Designing a minibinder against a head decoration protein

The target is a head decoration protein from Negativicoccus succinicivorans, possibly a single domain of it.

Target sequence: MNLVNKNVGSAAWETLLAGNFPVKTRTITLKKPDKEILFGSAIGLATADKKGALVSKAASDGTEKVYGILLHDVAVADADVPAVVAVTGEFVQDHIIFADGTKADDVRLQAEDRNIYLRKLVNVDKGEK

Starting binder, 63 residues: SEEQRERIIALIERMRFIIPWMEYALQEAGEDEEEQRIIIEIYLSNLEKTLEKLEEEIEEEEQ

Predicted starting complex, target first:
């Protein structure tokens, strides 16, 4: 059977990367997840304890800034859990997940200071040549 | 149903990429045995959860 992938929700595992910038990974501690956090989620580190949470522009504890991109799913848990994040790389911005109301443009320049590049897929409809 | 088929295909694709991403993270951990254990446990848990979701889809179809 040809397993041609015609999905609407899982393409991120195959197509997260938008380019060849080296990906470096780190294992971090994620704050107790009270809901599922998916592959491709932007993770910030709280300044006080260096624990990760989904990036939200509304935060003021340090998790308003991108530290890394989550490289697996995280299930709901009763305690803090380890997580693997990419701390550098080029990523397709449409596959990156933020907390409600947060978009790639809110964090783009900050992320670039850490060598995390959020790319739009190339569109040749206009401006080419 | 077509929606169920799409969910199953998505779960199969996820399984195809769990191992490659685990291998990448293990390469980055180098010889740190404790970090290697943690990474393996994370990705095996992801694989187990994906299999559980596939089992749920199969059970739904049988009903």
């Amino acid at each position: 059977m040809n397993l041609v992938n015609k999905n609407v929700g899982s393409a991120a595992w195959e197509t997260l990367l938008a380019g060849n910038f080296p990906v470096k990974t780190r294992t971090i501690t994620l704050k107790k997840p009270d809901k599922e956090i998916l592959f491709g989620s932007a993770i910030g580190l709280a300044t006080a304890d260096k624990k990760g949470a989904l990036v939200s522009k509304a935060a003021s504890d340090g998790t308003e800034k991108v530290y890394g991109i989550l490289l697996h799913d995280v299930a709901v848990a009763d305690a803090d859990v380890p997580a693997v994040v990419a701390v550098t790389g080029e990523f397709v911005q449409d596959h990156i997940i933020f907390a409600d109301g947060t978009k790639a443009d809110d964090v783009r320049l900050q992320a670039e200071d850490r060598n995390i590049y959020l790319r739009k897929l190339v569109n040749v409809d206009k401006g080419e040549k | 149903s077509e929606e169920q088929r799409e969910r199953i295909i998505a779960l199969i694709e996820r399984m195809r990429f769990i191992i490659p991403w685990m291998e990448y993270a293990l390469q980055e951990a180098g010889e740190d045995e404790e970090e290697q254990r943690i990474i393996i446990e994370i990705y095996l848990s992801n694989l187990e959860k994906t299999l559980e979701k596939l089992e749920e889809e199969i059970e739904e179809e049988e009903q």

The site on the target spans a helical stretch carrying W13 and E14, strands carrying T25, T27 and P82 to V84, and loops that supply nonpolar L16, L17, V23, F39 and L71 along with charged K24, E36 and D73. The binder meets it with two helices.

All structures and binding changes here are computed predictions, not measurements. Every swap is made in the binder and judged against the working design, the best one so far.

Problem: Does R to Y at position 14 make the binder stick better?

Solution: No, predicted binding is far worse. In the first helix, binder R14 lies against target W13 and forms a salt bridge with target D73. With tyrosine, the binder has no reliable placement. A bulky ring may fit poorly where a flexible chain sat, but there are no new contacts to confirm this.

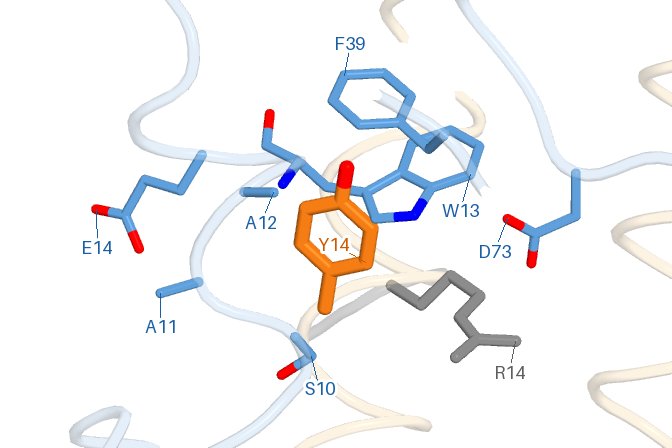
R to Y at position 14, laid onto the earlier pose near target W13 and D73, with the old side chain gray, the new one orange and target residues blue. Only one of the repeated predictions is pictured each time, with dashes for its possible hydrogen bonds; the text follows the consensus of the predictions, so the two can differ.

Problem: With W to F at position 21 and I to T at position 38, is binding tighter or looser?

Solution: Looser, the model predicts. Binder W21 nestles among target W13, L16, L17, F39 and L71 and hydrogen-bonds to the W13 backbone. Phenylalanine, smaller and lacking the ring NH, reaches only F39 and L71. In the second helix, binder T38 still touches target P82 as isoleucine did. Position 21 is the likelier cause, though the swaps are not separated.

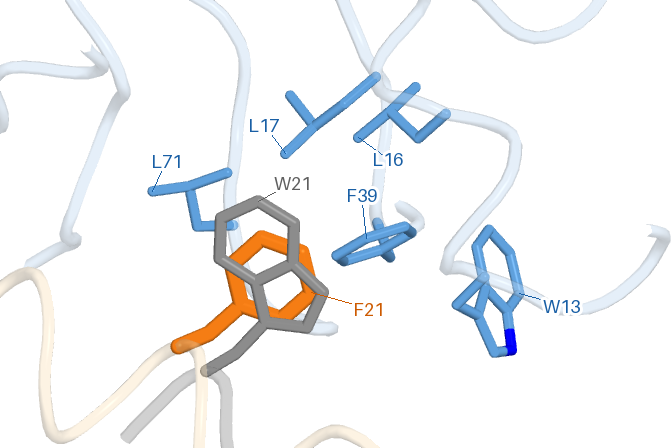
W to F at position 21, among target W13, L16, L17, F39 and L71.

Problem: Does N to R at position 46 leave the target bound more firmly?

Solution: No, far less firmly in the prediction. Binder N46, in the second helix, rests against target D73 and hydrogen-bonds to its backbone. Arginine might seem a natural partner for aspartate, yet no dependable complex emerges. The spot may need a short side chain.

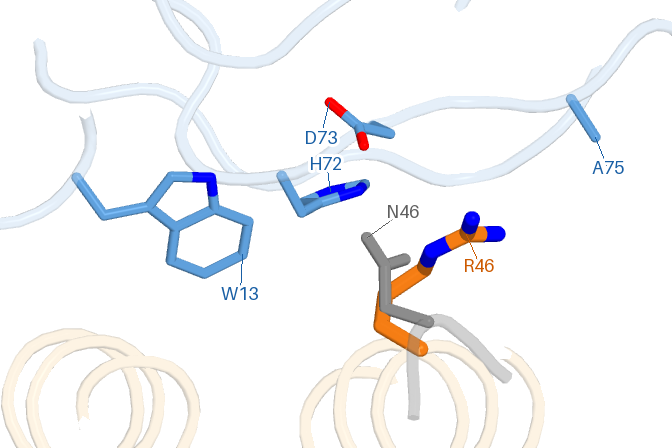
N to R at position 46, near target W13, H72 and D73.

Problem: Should E to M at position 28 and I to V at position 42 go into affinity maturation?

Solution: They are optional, as predicted binding seems unaffected. Binder M28 lies against target K24 and T25 as glutamate did. The smaller binder V42 keeps target H72 and P82 but lets go of A83. Most of the packing survives, and the working design stays as it is.

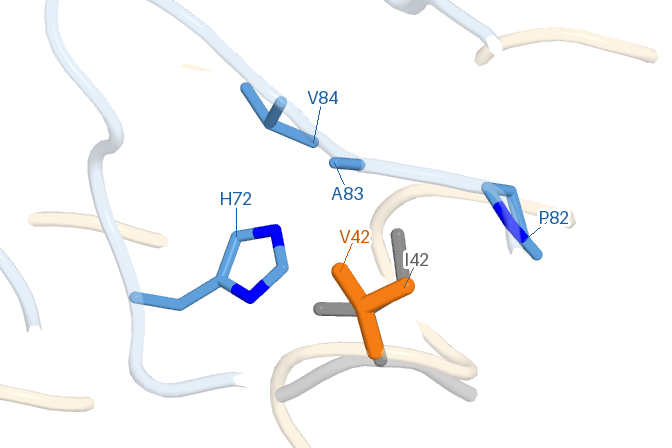
I to V at position 42, beside target H72, P82 and A83.

Problem: After I to V at position 9 and A to S at position 25, does binding go down or up?

Solution: Predicted binding goes down sharply, and the binder's placement becomes uncertain. The old contacts do little to explain it: binder I9 has no steady partner on the target, and A25 only grazes target T25 and V84. Both swaps may weaken the first helix, since each brings in a poorer helix former.

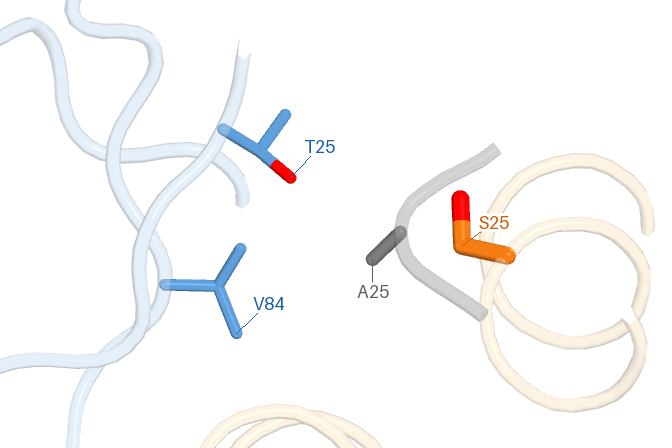
A to S at position 25, laid onto the earlier pose beside target T25 and V84.

Problem: Does the design with E to K at position 13 bind less or more avidly?

Solution: More avidly, by prediction. Binder E13, in the first helix, holds a negative charge close to target E14. Lysine only brushes that residue, so the gain probably comes from relieving repulsion. This becomes the working design.

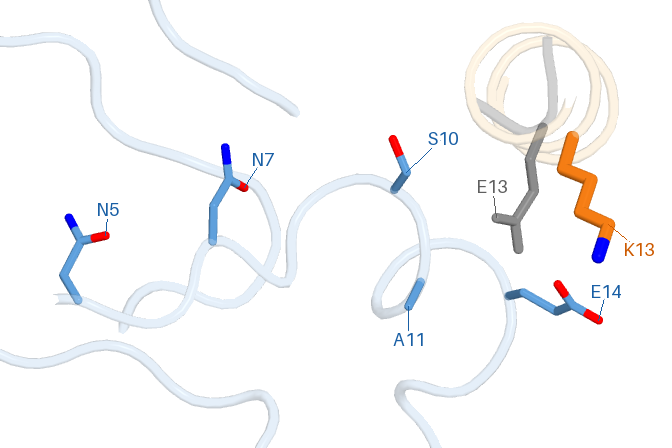
E to K at position 13, near target S10, A11 and E14.

Problem: Does F to L at position 17 make the binder stick better?

Solution: No, it makes predicted binding worse. Binder F17, in the first helix, lies against target W13 and E14, whereas leucine meets target A12 and F39. Binder R14 and I18 also lose touch with target W13, and W21 loses its backbone hydrogen bond. The shorter, branched side chain seems to seat this helix less well.

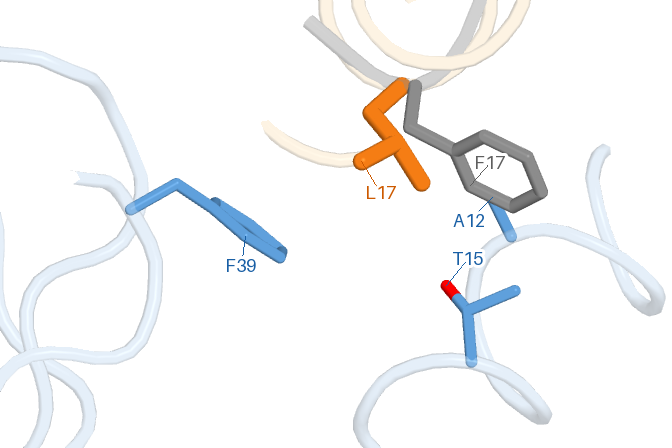
F to L at position 17, with the old binder laid onto the new pose near target A12, T15 and F39.

Problem: With R to Q at position 14, is binding tighter or looser?

Solution: Tighter, the model predicts. Glutamine gives up the salt bridge with target D73, stays against target W13 and adds contact with target S10. The bridge thus appears dispensable, and a slim, neutral side chain may fit better beside the target's helix. Q14 joins K13 in the working design.

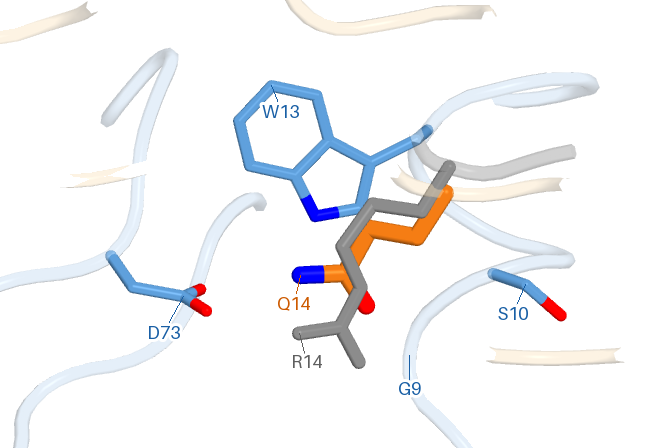
R to Q at position 14, near target S10, W13 and D73.

Problem: Do F to Y at position 17 and N to Q at position 46 leave the target bound more firmly?

Solution: No, less firmly in the prediction. Binder Y17 keeps the contacts with target W13 and E14. Binder Q46 touches target W13 and adds a hydrogen bond to the target D73 side chain, but binder W21 loses its bond to the target W13 backbone. This design alone cannot show which swap is responsible.

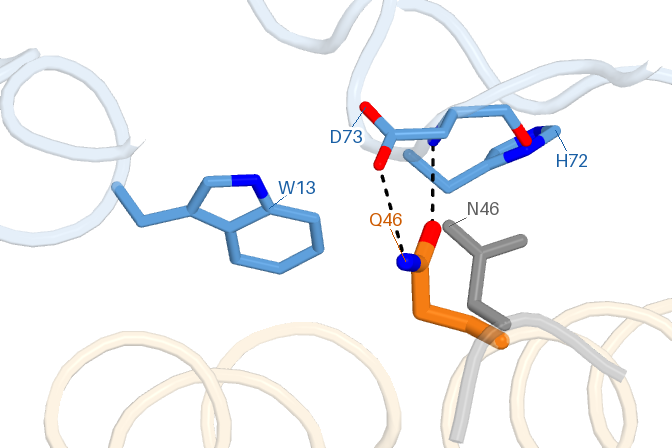
N to Q at position 46 in the double swap, near target W13, H72 and D73.

Problem: Should N to Q at position 46 go into affinity maturation by itself?

Solution: No, it seems to undermine predicted binding even alone. Glutamine makes the same added contacts, and binder W21 again loses its hydrogen bond. Binder K49 gains salt bridges with target E36 and D73, while binder K53 loses its bridge to E36. The longer amide may nudge the interface out of its best fit, at a cost the new contacts do not repay.

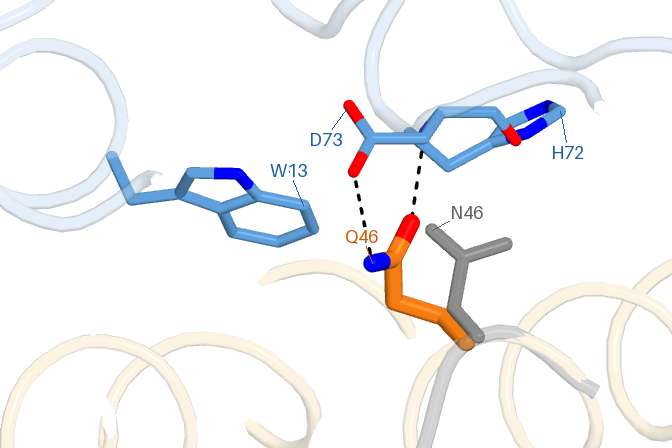
N to Q at position 46 alone, near target W13, H72 and D73.

Problem: After F to P at position 17, does binding go down or up?

Solution: Predicted binding goes down. Proline trades target W13 and E14 for F39, and the binder shifts. Binder Q14 and I18 come away from target W13, and the hydrogen bond from binder W21 disappears. Proline has little reach and no backbone NH, so it may also distort the helix.

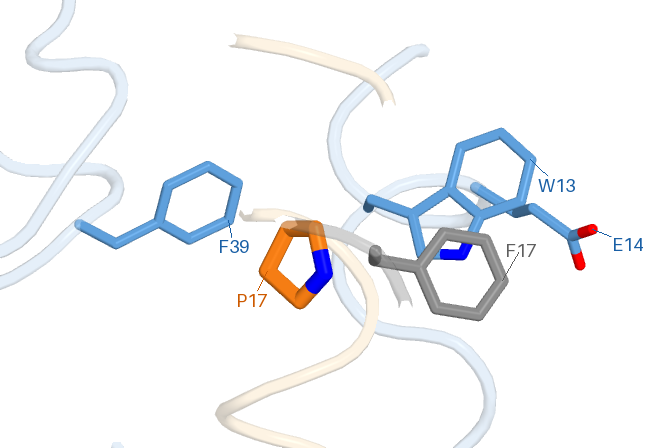
F to P at position 17, near target W13, E14 and F39.

Problem: Does the design with K to Q at position 49 bind less or more avidly?

Solution: About equally avidly, by prediction. Binder K49, in the second helix, rests on target A75, which glutamine only skims. That contact seems to matter little, and the working design keeps lysine.

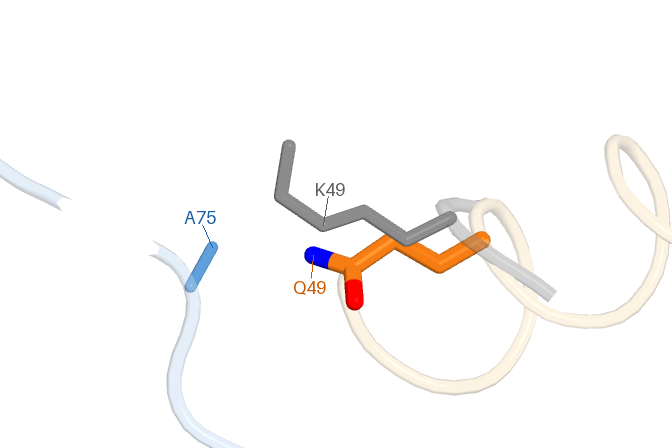
K to Q at position 49, beside target A75.

Problem: Does W to Y at position 21 make the binder stick better?

Solution: No, it makes predicted binding worse. Tyrosine touches target W13, F39 and L71 but, like phenylalanine, misses L16, L17 and the backbone hydrogen bond. Binder Y24 also loses its bond to target V23, and a new salt bridge from binder K13 to target E14 does not compensate. This nonpolar patch appears to favor tryptophan's larger ring and its NH.

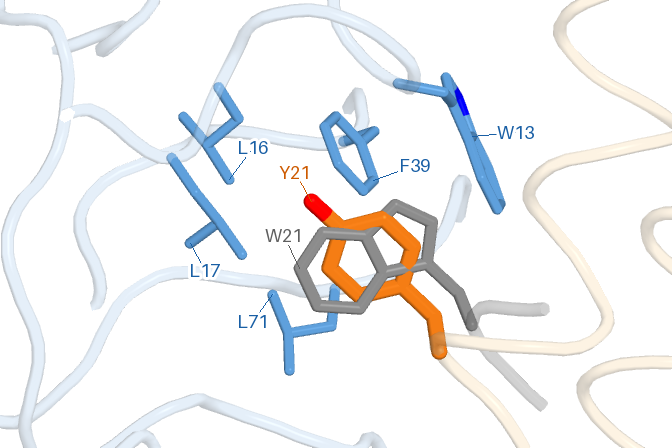
W to Y at position 21, among target W13, L16, L17, F39 and L71.

Problem: With E to Y at position 35, is binding tighter or looser?

Solution: Far looser, the model predicts. Binder E35, in the second helix, sits against target T27 and hydrogen-bonds to it, while tyrosine finds no lasting contact. A carboxylate is a good acceptor for a threonine hydroxyl, and this pairing may pin down one end of the interface.

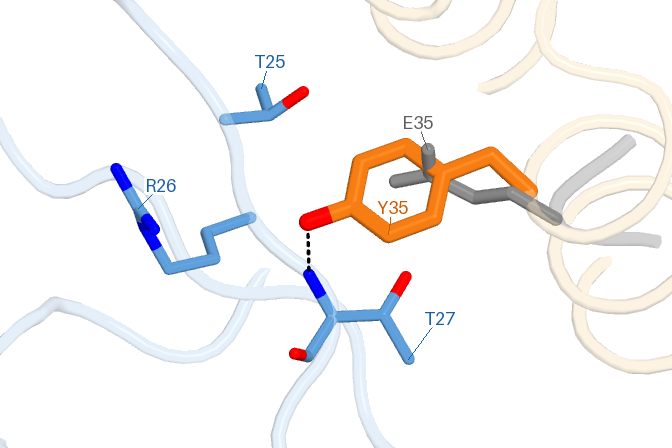
E to Y at position 35, near target T25, R26 and T27.

Problem: Does Q to H at position 14 leave the target bound more firmly?

Solution: No, far less firmly in the prediction. Histidine leaves target S10 and W13 for D73, and the binder moves. Target W13 also loses its contacts with binder I18 and Y43 and its hydrogen bond from binder W21. As with tyrosine, a ring seems ill suited here.

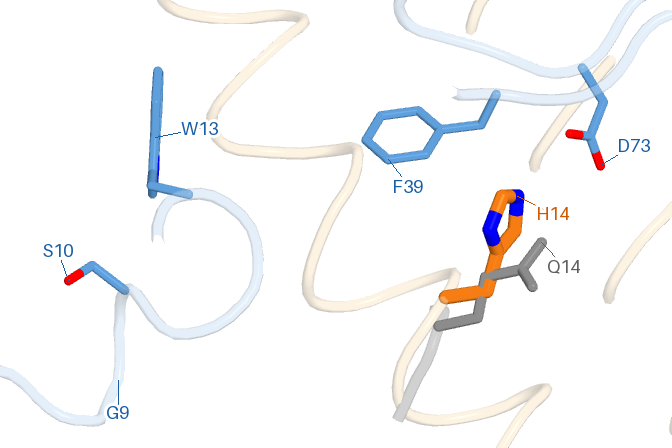
Q to H at position 14, near target S10, W13 and D73.

Problem: Should Q to V at position 14 go into affinity maturation?

Solution: No, it seems to undermine predicted binding severely. Glutamine's fit against target S10 and W13 gives way to a complex too uncertain to interpret. Valine is short and branches near the backbone, which suggests that this position needs reach and flexibility as well as modest bulk.

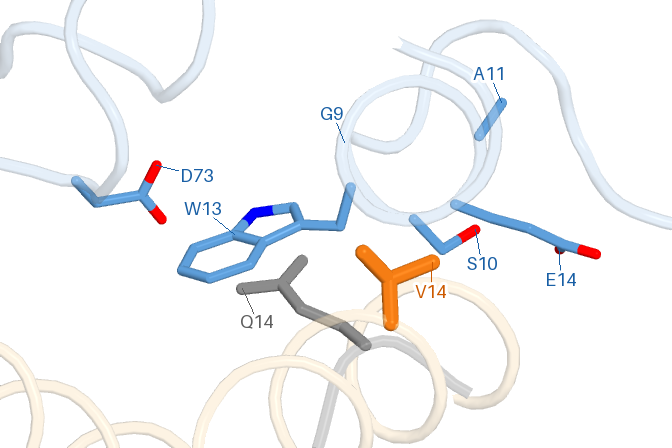
Q to V at position 14, laid onto the earlier pose near target S10, W13 and D73.

Problem: After F to W at position 17, does binding go down or up?

Solution: Neither, as predicted binding stays about level. Tryptophan covers target W13 and E14 just as phenylalanine does, and its larger ring finds no new partner. The working design keeps F17.

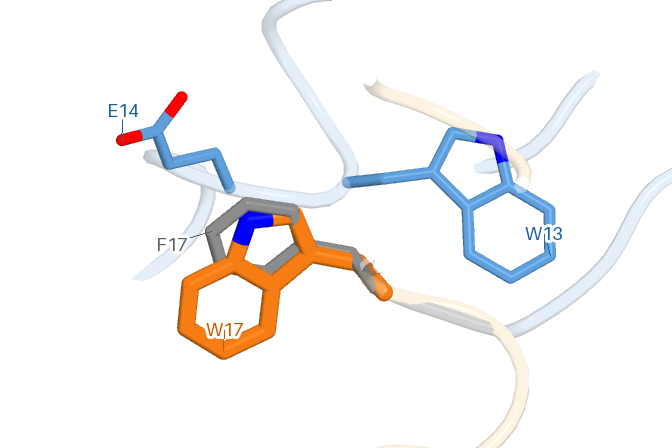
F to W at position 17, against target W13 and E14.

Problem: Does the design with Y to L at position 24 and E to D at position 28 bind less or more avidly?

Solution: More avidly, by prediction. In the first helix, binder L24 stays against target V23 and T25 but gives up the hydrogen bond to the V23 backbone. Binder D28 keeps its packing, adding a salt bridge with target K24 and hydrogen bonds to the backbone and side chain of target T25. Elsewhere, binder K13 pairs with target E14, A25 meets target V84 and Y43 meets target L71, while W21 loses its packing against target W13. Shorter side chains may let the helix settle closer, though neither swap can be credited alone. Both enter the working design.

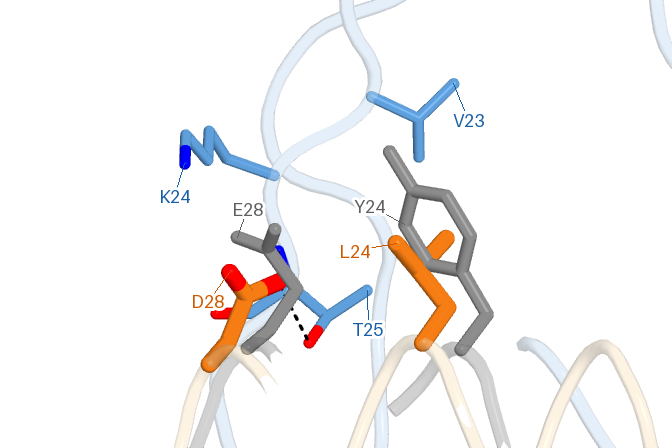
Y to L at position 24 and E to D at position 28, beside target V23, K24 and T25.

Problem: Does F to K at position 17 make the binder stick better?

Solution: No, predicted binding stays roughly where it was. Lysine still lies along target W13 and E14, although binder K13 loses its salt bridge to E14. Reaching those residues seems to matter more than being aromatic. The working design is unchanged.

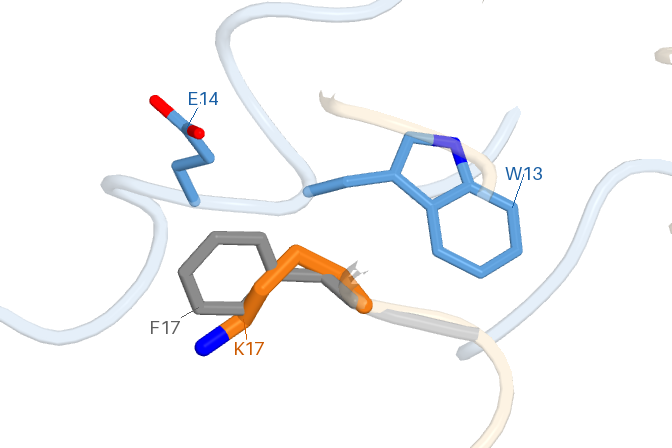
F to K at position 17, against target W13 and E14.

The best design overall carries E to K at position 13, R to Q at position 14, Y to L at position 24 and E to D at position 28. It is predicted to bind far better than the starting binder, with a confidently modelled interface.

Final sequence: SEEQRERIIALIKQMRFIIPWMELALQDAGEDEEEQRIIIEIYLSNLEKTLEKLEEEIEEEEQ

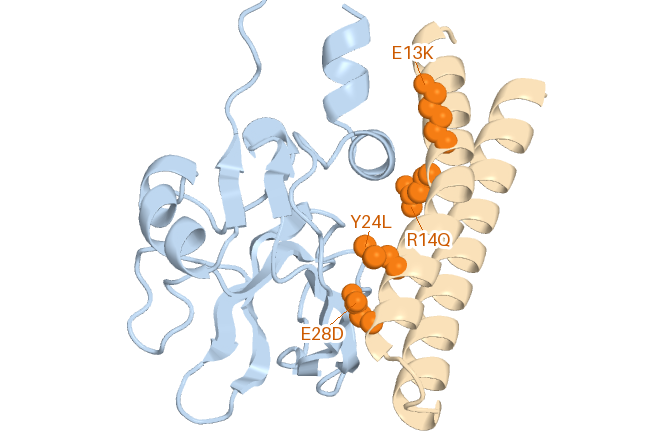
The whole final complex, with the target pale blue, the binder pale orange and side chains that differ from the start as orange spheres.

The predictions favor a binder that surrounds target W13. That means tryptophan at position 21, bonding to the target backbone and filling the nonpolar patch; slim, neutral glutamine at 14; and a side chain at 17 that spans target W13 and E14, as F, W and K do. They also favor lysine at 13 opposite target E14, short asparagine at 46 against target D73, glutamate at 35 for target T27, and leucine at 24 together with aspartate at 28 along target V23 to T25. Binder I18, I38, I42 and Y43 supply further packing, though none is tested alone.

The predictions disfavor a negative charge at binder position 13, rings or valine at 14, leucine or proline at 17, smaller rings at 21, tyrosine at 35, longer side chains at 46, and valine at 9 combined with serine at 25. Across these designs, a recurring sign of weaker predicted binding is loss of the hydrogen bond from binder W21 to the backbone of target W13.